Interviewer: The target is a DUF1488 domain-containing protein from Burkholderiales, possibly just one domain of it: MSNPPFFHDASGSVRFSVMVGGHPVAASIRRETLLYRFHTSENADPLETFGLHVEEIDAAVLRRLACGSPAPVMLREYDLAVAS

The starting nanobody, numbered sequentially along its chain, is: QVQLQESGGGLVMTGGSLRLSCAVSGRTDDLYAVAWFRQAPGKEREFVSGMNLYYGFTYSADSVKDRFTISRDKTKNTVYLQMNSLKPEDTAVYYCAAKLFSISMRRGDPDEYDYWGQGTQVTVSS

Co-folded model of the target and the binder:
Amino acid sequence: MSNPPFFHDASGSVRFSVMVGGHPVAASIRRETLLYRFHTSENADPLETFGLHVEEIDAAVLRRLACGSPAPVMLREYDLAVAS
Amino acid sequence: QVQLQESGGGLVMTGGSLRLSCAVSGRTDDLYAVAWFRQAPGKEREFVSGMNLYYGFTYSADSVKDRFTISRDKTKNTVYLQMNSLKPEDTAVYYCAAKLFSISMRRGDPDEYDYWGQGTQVTVSS
Repeated sequence: MSNPPFFHDASGSVRFSVMVGGHPVAASIRRETLLYRFHTSENADPLETFGLHVEEIDAAVLRRLACGSPAPVMLREYDLAVAS
Repeated sequence: QVQLQESGGGLVMTGGSLRLSCAVSGRTDDLYAVAWFRQAPGKEREFVSGMNLYYGFTYSADSVKDRFTISRDKTKNTVYLQMNSLKPEDTAVYYCAAKLFSISMRRGDPDEYDYWGQGTQVTVSS
């Protein structure tokens, strides 16, 4: 079974894991960050938005790890801005 | 190394159905996504449908999303493309492709895929 993401109400974030070298690395992304980056409505389901963009989101975690960020990786809006 | 083998292609009448299979073998632990592409004569290879193997989400091109469904049998390491309501425009060689976990973000770009099958011909006659 893949590592299922879930929405964590207390933090307002989707929590998930990224597999790196056979080891899951914890990560999260706030609902506000998803809304801002992907231009969704305030009523959009954050898990649905996450699912639509998983490849971009996972790649951002990998970039943060490559730059030395410790786990858990908490994504920010500019972690997802890859184009000028 | 990962090997992909497509099967299930053939000749079908307009309105008919086919189910393509992609058997995935070898070192599959690092695979992130599997996708179907197709290439008609004289055209570029185009994305048809894909599945993220890590989370289970699926995606299809707008032109086929009402007619084609991608699914997976984890016990057989096989990905399927159920193709319904086939049209002559669907005639093409269909390729199964797989990619490793990477920092790339383009699911519909053939250059993002590391492993390719040999293709299976689908011909839809009127």

Designer: Every structure and outcome here is a computed view of the interface, not a laboratory measurement.

Interviewer: The first variant is Tyr55Phe + Lys99Leu. The binder's Tyr55, in CDR2, rests against the target's Pro5, Phe50, Val54 and Asp58, hydrogen bonding to Asp58 and the Ser17 backbone. Its Lys99, in CDR3, grazes target Glu55. A help, a hindrance, or neither?

Designer: A predicted hindrance, with no reliable placement on the target. A hydroxyl and a charge vanish together, so either could matter. The start remains the working design.

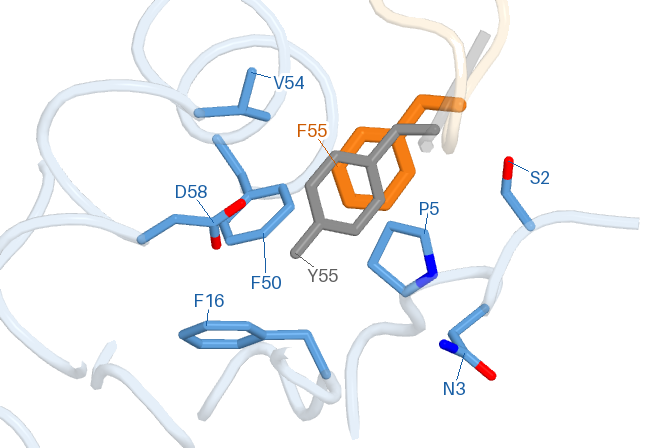
Tyr55Phe laid onto the earlier pose near target Pro5, Phe50 and Asp58, with the old side chain gray, the new orange and target residues blue. Dashes in these pictures mark polar contacts in a single prediction; a bond that most other predictions lack is treated as absent in the text.

Interviewer: What happens to binding with Tyr55Phe + Phe101Ile? The binder's Phe101, in CDR3, lies against target Val18, Asp58 and Leu62.

Designer: It probably stays level, so neither mutation is kept. Phe55 loses its hydrogen bonds but meets target Phe16, and Ile101 retains only Leu62. New contacts between binder Ile103 and target Arg63 may compensate.

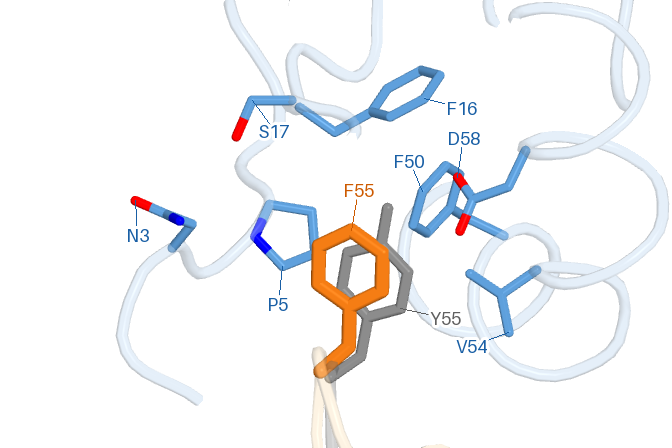
Tyr55Phe beside target Pro5, Phe16, Phe50 and Val54.

Interviewer: The binder's Tyr54 leans on target Asn3 and Met19. True or false: Tyr54Asn + Phe101Tyr would favor binding.

Designer: True, by a large predicted margin, and this becomes the working design. Asn54 hydrogen bonds to the target's Ser17 backbone, while Tyr101 covers Val18, Met19 and Leu62. Binder Tyr32 gains a bond to the target's Val54 backbone, and binder Ile103 engages Arg63. A small amide plausibly suits the exposed strand backbone, though the mutations share the credit.

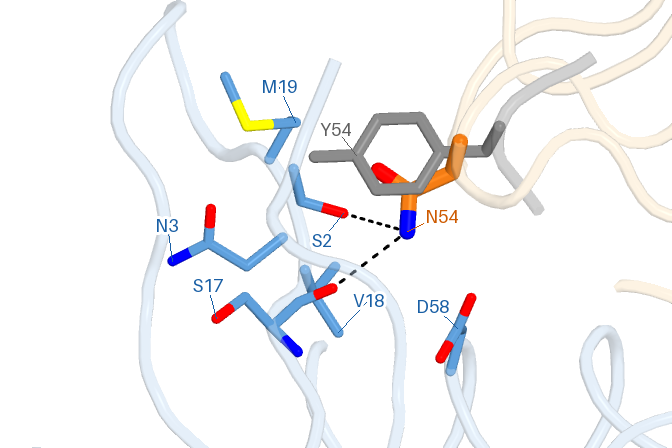
Tyr54Asn beside target Ser17, Val18 and Met19.

Interviewer: The binder's Tyr32, in CDR1, touches target Glu55 and hydrogen bonds to Asp58 and the Val54 backbone. Determine whether binding rises after Tyr32Phe + Tyr55Phe.

Designer: No, predicted binding falls steeply, and no convincing complex forms. Both hydroxyls that bond to target Asp58 are gone, which may leave its carboxylate without partners.

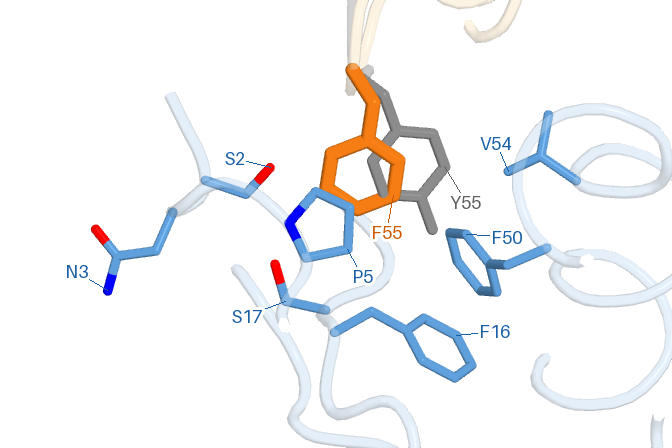
Tyr55Phe near target Pro5, Phe16, Ser17 and Phe50.

Interviewer: Binder Tyr59 hydrogen bonds to target Glu55. Binder Ile103 sits against target Leu62 and Arg63, its backbone bonding to the latter. Does Tyr59Met + Ile103Leu reduce affinity?

Designer: Yes, it reduces predicted affinity. Leu103 keeps those contacts, but Met59 trades its bond for contact with target Leu52, and binder Tyr101 leaves target Val18 and Met19. Those losses may outweigh a new salt bridge from binder Lys99 to target Glu55.

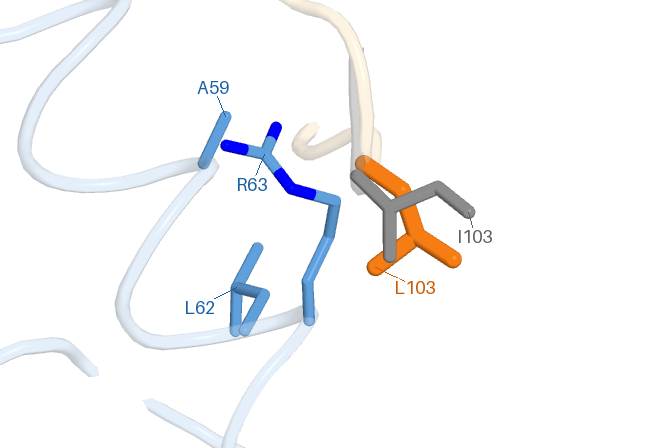
Ile103Leu beside target Ala59, Leu62 and Arg63.

Interviewer: Is binding preserved with Tyr55Asn + Tyr101Phe? Binder Tyr55 now also reaches target Phe16, and Tyr101 spans target Val18, Met19 and Leu62.

Designer: No, it's expected to be greatly reduced, with no dependable pose. Asparagine is probably too small to cover the nonpolar patch around target Phe16 and Val54, though the missing hydroxyl at binder position 101 may contribute.

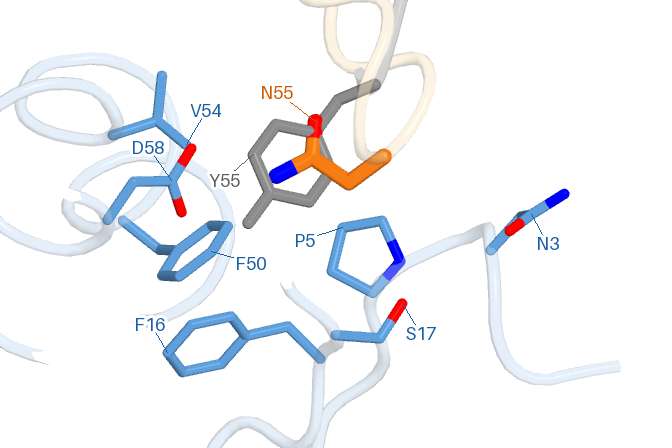
Tyr55Asn near target Pro5, Phe16, Phe50 and Val54.

Interviewer: Binder Phe57 contacts target Pro5, Phe50, Gly51 and Val54, while binder Met105 lies along target Glu55, Asp58 and Ala59. Your verdict on Phe57Leu + Met105Arg?

Designer: A hindrance, by prediction. Leu57 keeps only Gly51 and Val54, and Arg105 touches Glu56 instead of methionine's partners. Binder Ile103 loses target Leu62 and its bond to Arg63, suggesting that CDR3 sits less snugly.

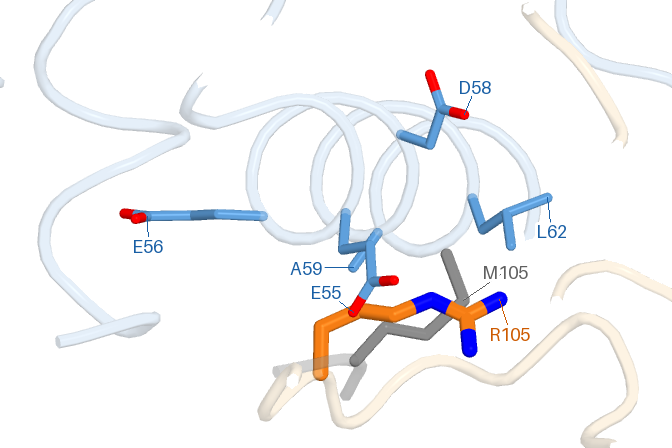
Met105Arg near target Glu55, Glu56, Asp58 and Ala59.

Interviewer: What happens with Asn54Ser + Ser104Asp? Binder Asn54 bonds to the target's Ser17 backbone, and Ser104 only brushes target Ala59.

Designer: Binding probably deteriorates. Ser54 bonds to target Ser2 instead, perhaps being too short for the strand. Asp104 still only skims Ala59 and brings negative charge toward an acidic helix.

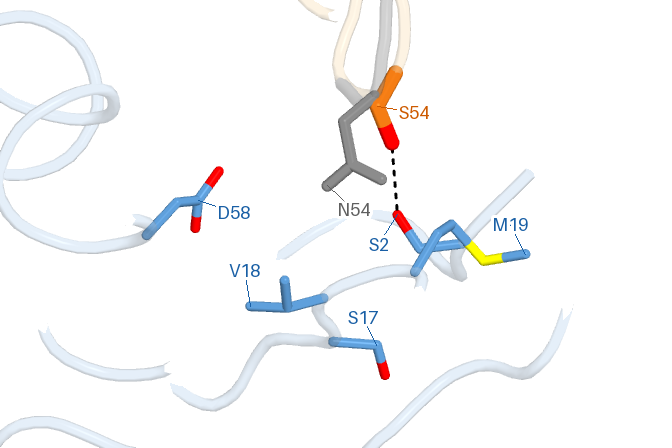
Asn54Ser near target Ser2, Ser17 and Met19.

Interviewer: True or false: Tyr32Asn + Tyr101Phe would favor binding. These binder tyrosines hold the target's Val54, Glu55 and Asp58, and its Val18, Met19 and Leu62, respectively.

Designer: False; the prediction disfavors it. The pose shifts, Asn32 scarcely reaches Glu55, Phe101 keeps only Leu62, and binder Ile103 lets go of target Leu62 and its bond to Arg63. Asparagine likely lacks the reach to replace tyrosine's bonds.

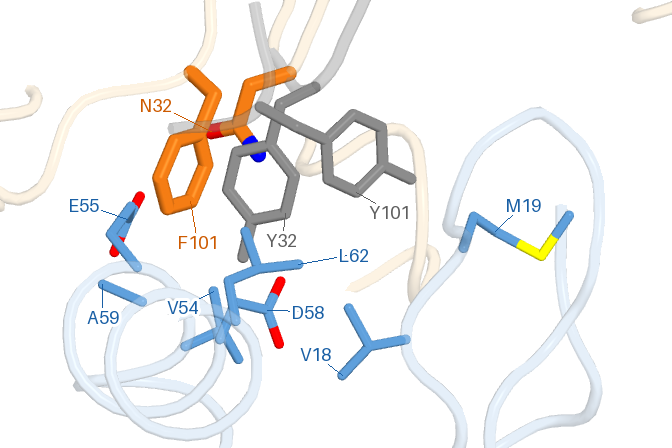
Tyr101Phe and Tyr32Asn near target Val18, Glu55, Asp58 and Leu62.

Interviewer: Determine whether binding rises after Tyr55Phe + Ser102Arg. Binder Tyr55 bonds to target Ser17 and Asp58, while Ser102 lightly touches target Ala59 and Leu62.

Designer: No, it falls sharply in the prediction, and the binder finds no settled position. Phe55 was tolerated alongside Ile101, so crowding by arginine is a suspect, but the background differs too.

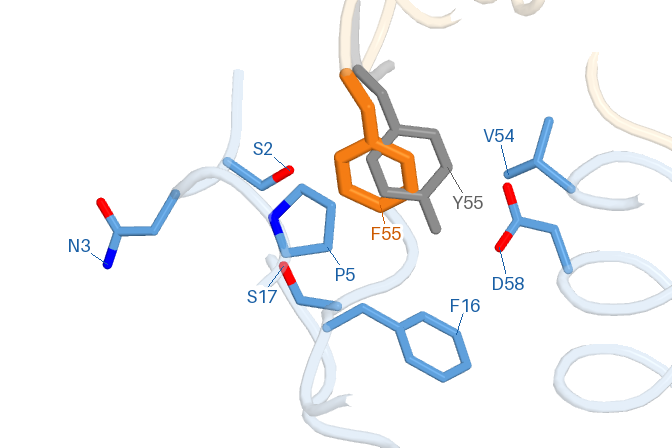
Tyr55Phe near target Phe16, Ser17, Val54 and Asp58.

Interviewer: Binder Tyr55 and Phe57 both cover target Pro5, Phe50 and Val54. Does Tyr55His + Phe57Leu reduce affinity?

Designer: No, it raises predicted affinity greatly, giving a new working design. His55 keeps target Phe16, Val54 and the hydrogen bond to Asp58, while Leu57 touches only Val54. Histidine offers a ring and a donor in less space, which may fit better, but the thinner contacts don't explain so large a gain.

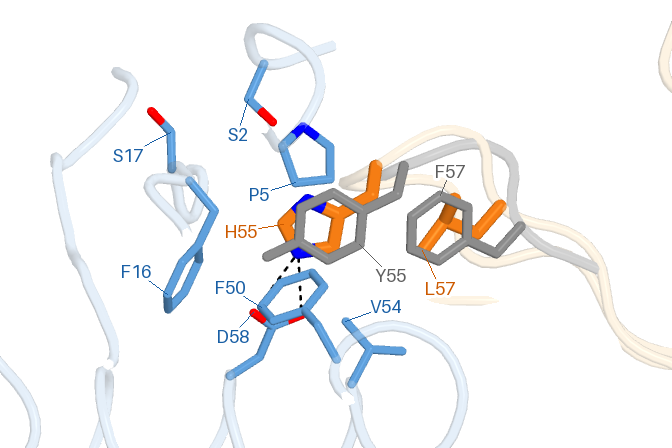
Tyr55His and Phe57Leu near target Phe16, Phe50, Val54 and Asp58.

Interviewer: Binder Tyr32 and His55 both touch and hydrogen bond to target Asp58. Is binding preserved with Tyr32Ser + His55Asn?

Designer: No, it's predicted to be much weaker, without a trustworthy pose. Both replacements can donate hydrogen bonds, so polarity alone seems insufficient without the rings' reach and surface.

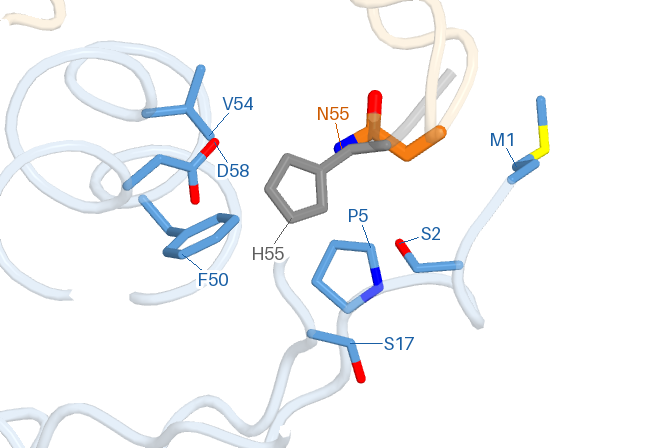
His55Asn laid onto the earlier pose near target Pro5, Val54 and Asp58.

Interviewer: Would Ser102Thr + Met105Lys help, hinder, or neither? Binder Ser102 skims target Ala59 and Leu62, and Met105 rests on target Glu55, Asp58 and Ala59.

Designer: It hinders badly, according to the prediction. Thr102 makes no lasting contact, and Lys105 turns to the target's terminal Ser84. Binder Ile103 again loses target Leu62 and its Arg63 bond. Despite the nearby acids, this spot seems to prefer methionine to a positive charge.

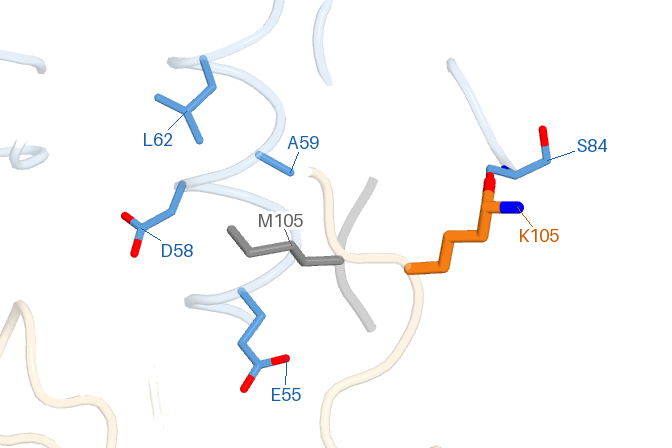
Met105Lys with target Glu55, Asp58, Ala59 and Ser84.

Interviewer: Binder Arg107 bonds to the backbone of target Gly51 and Leu52 and forms a salt bridge with Glu55. What happens with Met105Ile + Arg107Leu?

Designer: Binding probably deteriorates severely; no credible arrangement emerges. Leucine cannot make arginine's side-chain bonds, and branched isoleucine may follow the helix less well than flexible methionine.

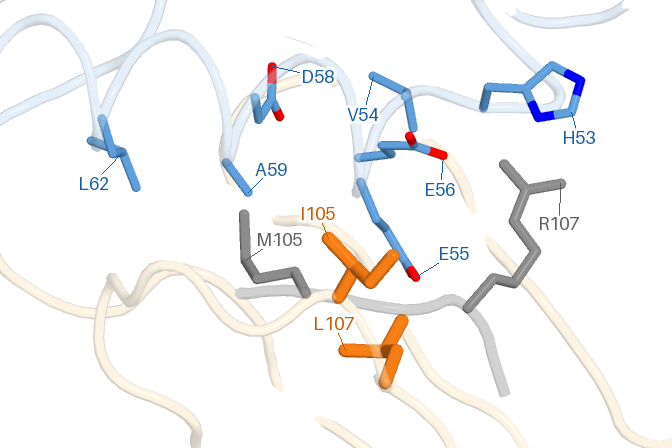
Met105Ile and Arg107Leu near target Glu55, Asp58 and Ala59.

Interviewer: Binder Tyr59 hydrogen bonds to target Glu55, which binder Arg106 just grazes. True or false: Tyr59Arg + Arg106His would favor binding.

Designer: True, as predicted, and both join the working design. Arg59 only brushes target Glu55, and His106 brushes Glu55 and Glu56. Binder Arg107 even loses its Glu55 salt bridge and Gly51 bond, so the contacts don't account for the improvement.

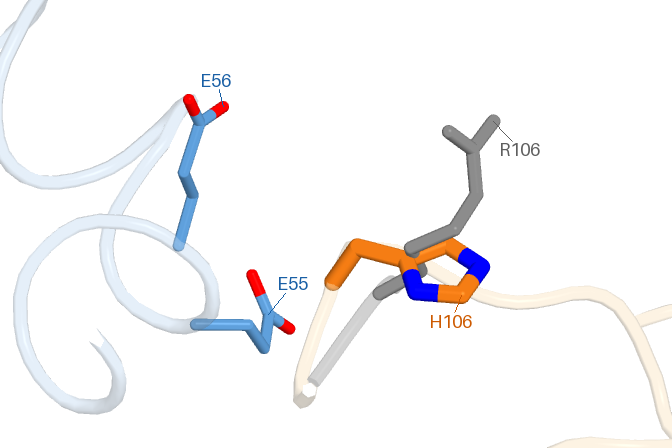
Arg106His beside target Glu55 and Glu56.

Interviewer: Binder His55 now touches target Pro5, Phe16, Val54 and Asp58, and Tyr101 touches target Val18 and Leu62. Determine whether binding rises after His55Tyr + Tyr101Phe.

Designer: No, computed binding falls a long way. Tyr55 adds target Phe50 and keeps the Asp58 bond, and Phe101 adds Asp58, while binder Met105 loses it. The contacts offer little explanation, though each reversion undoes part of an earlier large gain.

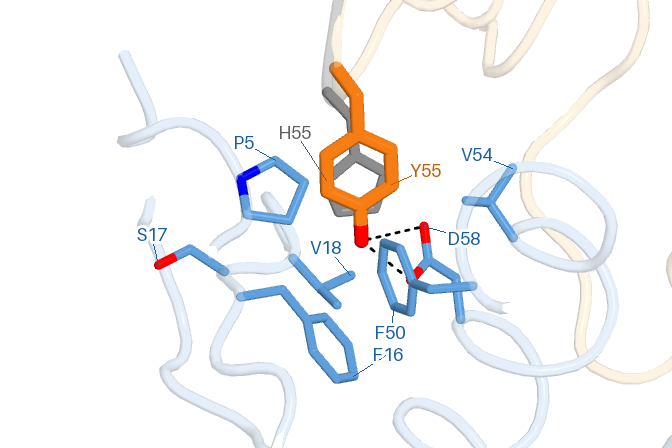
His55Tyr beside target Pro5, Phe16, Phe50 and Asp58.

Interviewer: Does Tyr32Asp + Ser104Gly reduce affinity? Binder Tyr32 still bonds to target Val54 and Asp58, and Ser104 is marginally near target Ala59.

Designer: Yes, the expected reduction is large, with no clear docking position. Aspartate would face the target's Glu55 and Asp58, likely swapping hydrogen bonds for repulsion. Glycine may also loosen CDR3.

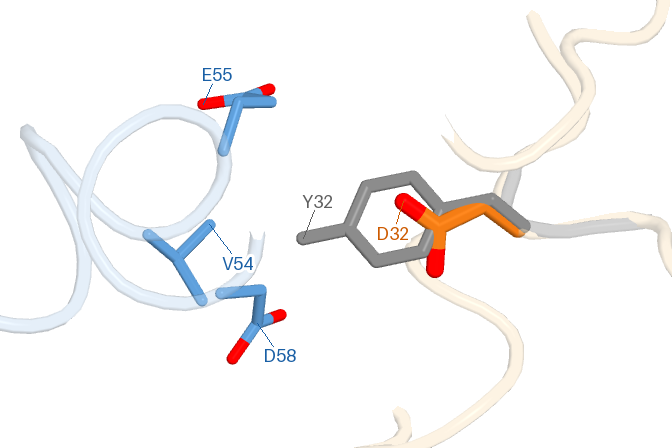
Tyr32Asp laid onto the earlier pose near target Val54, Glu55 and Asp58.

Interviewer: Binder Asn54 now bonds to the backbone of target Ser17 and Met19, and through its own backbone to Ser2. Is binding preserved with Tyr32Ser + Asn54Ala?

Designer: No, it's heavily reduced in the prediction, which gives no firm pose. Alanine has no amide for the strand, and serine probably falls short of the helix, so both attachments may fail together.

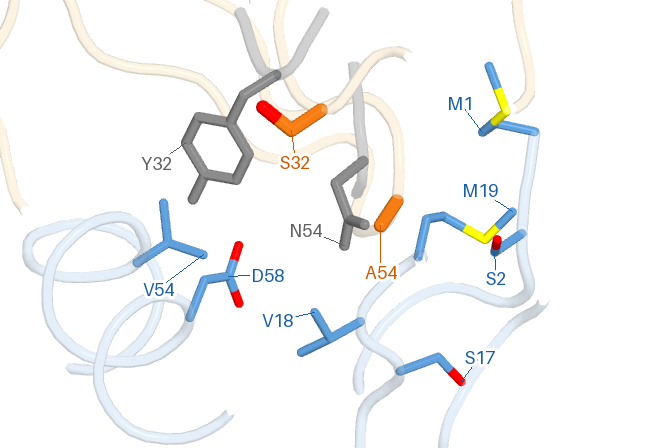
Asn54Ala and Tyr32Ser near target Ser17, Met19, Val54 and Asp58.

Interviewer: And your verdict on Asn52Thr + Asn54Arg? Binder Asn52 lightly contacts target Val54 and Asp58, while Asn54 holds the strand.

Designer: A predicted hindrance. Thr52 just grazes Val54. Arg54 touches target Asn3 and Met19 and bonds to Asn3 and Ser17, but gives up asparagine's bonds to the strand backbone. Binder Tyr32 also loses its bond to target Val54. Those losses apparently outweigh additions such as a salt bridge from binder Arg59 to target Glu55.

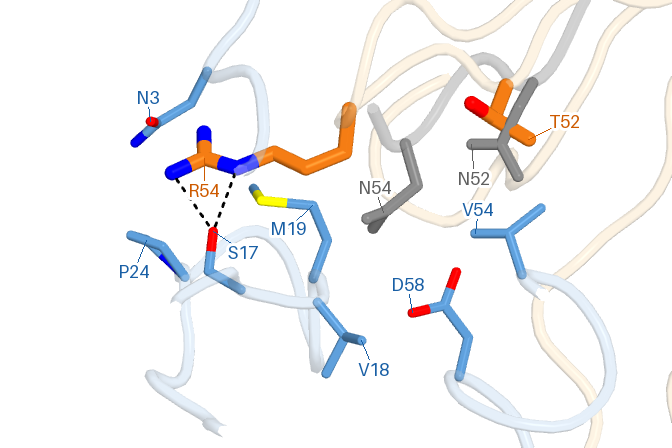
Asn54Arg and Asn52Thr near target Asn3, Ser17, Met19 and Val54.

Interviewer: Which design comes out best overall?

Designer: The one carrying Tyr54Asn + Tyr55His + Phe57Leu + Tyr59Arg + Phe101Tyr + Arg106His. It has a confidently modelled interface and is predicted to bind far better than the start: QVQLQESGGGLVMTGGSLRLSCAVSGRTDDLYAVAWFRQAPGKEREFVSGMNLNHGLTRSADSVKDRFTISRDKTKNTVYLQMNSLKPEDTAVYYCAAKLYSISMHRGDPDEYDYWGQGTQVTVSS

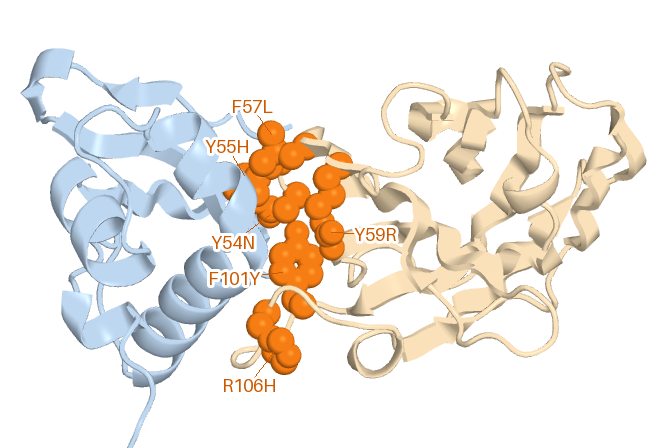
The final complex, target pale blue and binder pale orange, with side chains that differ from the start as orange spheres.

Interviewer: What does this target want from a binder?

Designer: The predictions favor ring-bearing hydrogen bond donors around target Asp58: binder Tyr32, which also bonds to the Val54 backbone, and His55, which also covers Pro5, Phe16 and Val54. For the target's strand backbone at Ser17 and Met19, they favor a compact amide, binder Asn54.

In CDR3, they favor Tyr101 against target Val18 and Leu62, Ile103 against Leu62 and Arg63, uncharged, flexible Met105 along Glu55, Asp58 and Ala59, and Arg107 bonding to the Leu52 backbone. Binder Leu57, Arg59 and His106 come with the gains but have no clear role.

They disfavor variants that replace binder Tyr32 or Asn54, put asparagine at 55, return 101 to phenylalanine, or make 105 charged or branched. Because the mutations come in pairs, each preference is an inference. Avoid chasing salt bridges to target Glu55, since several variants gain one and still have weaker predicted binding.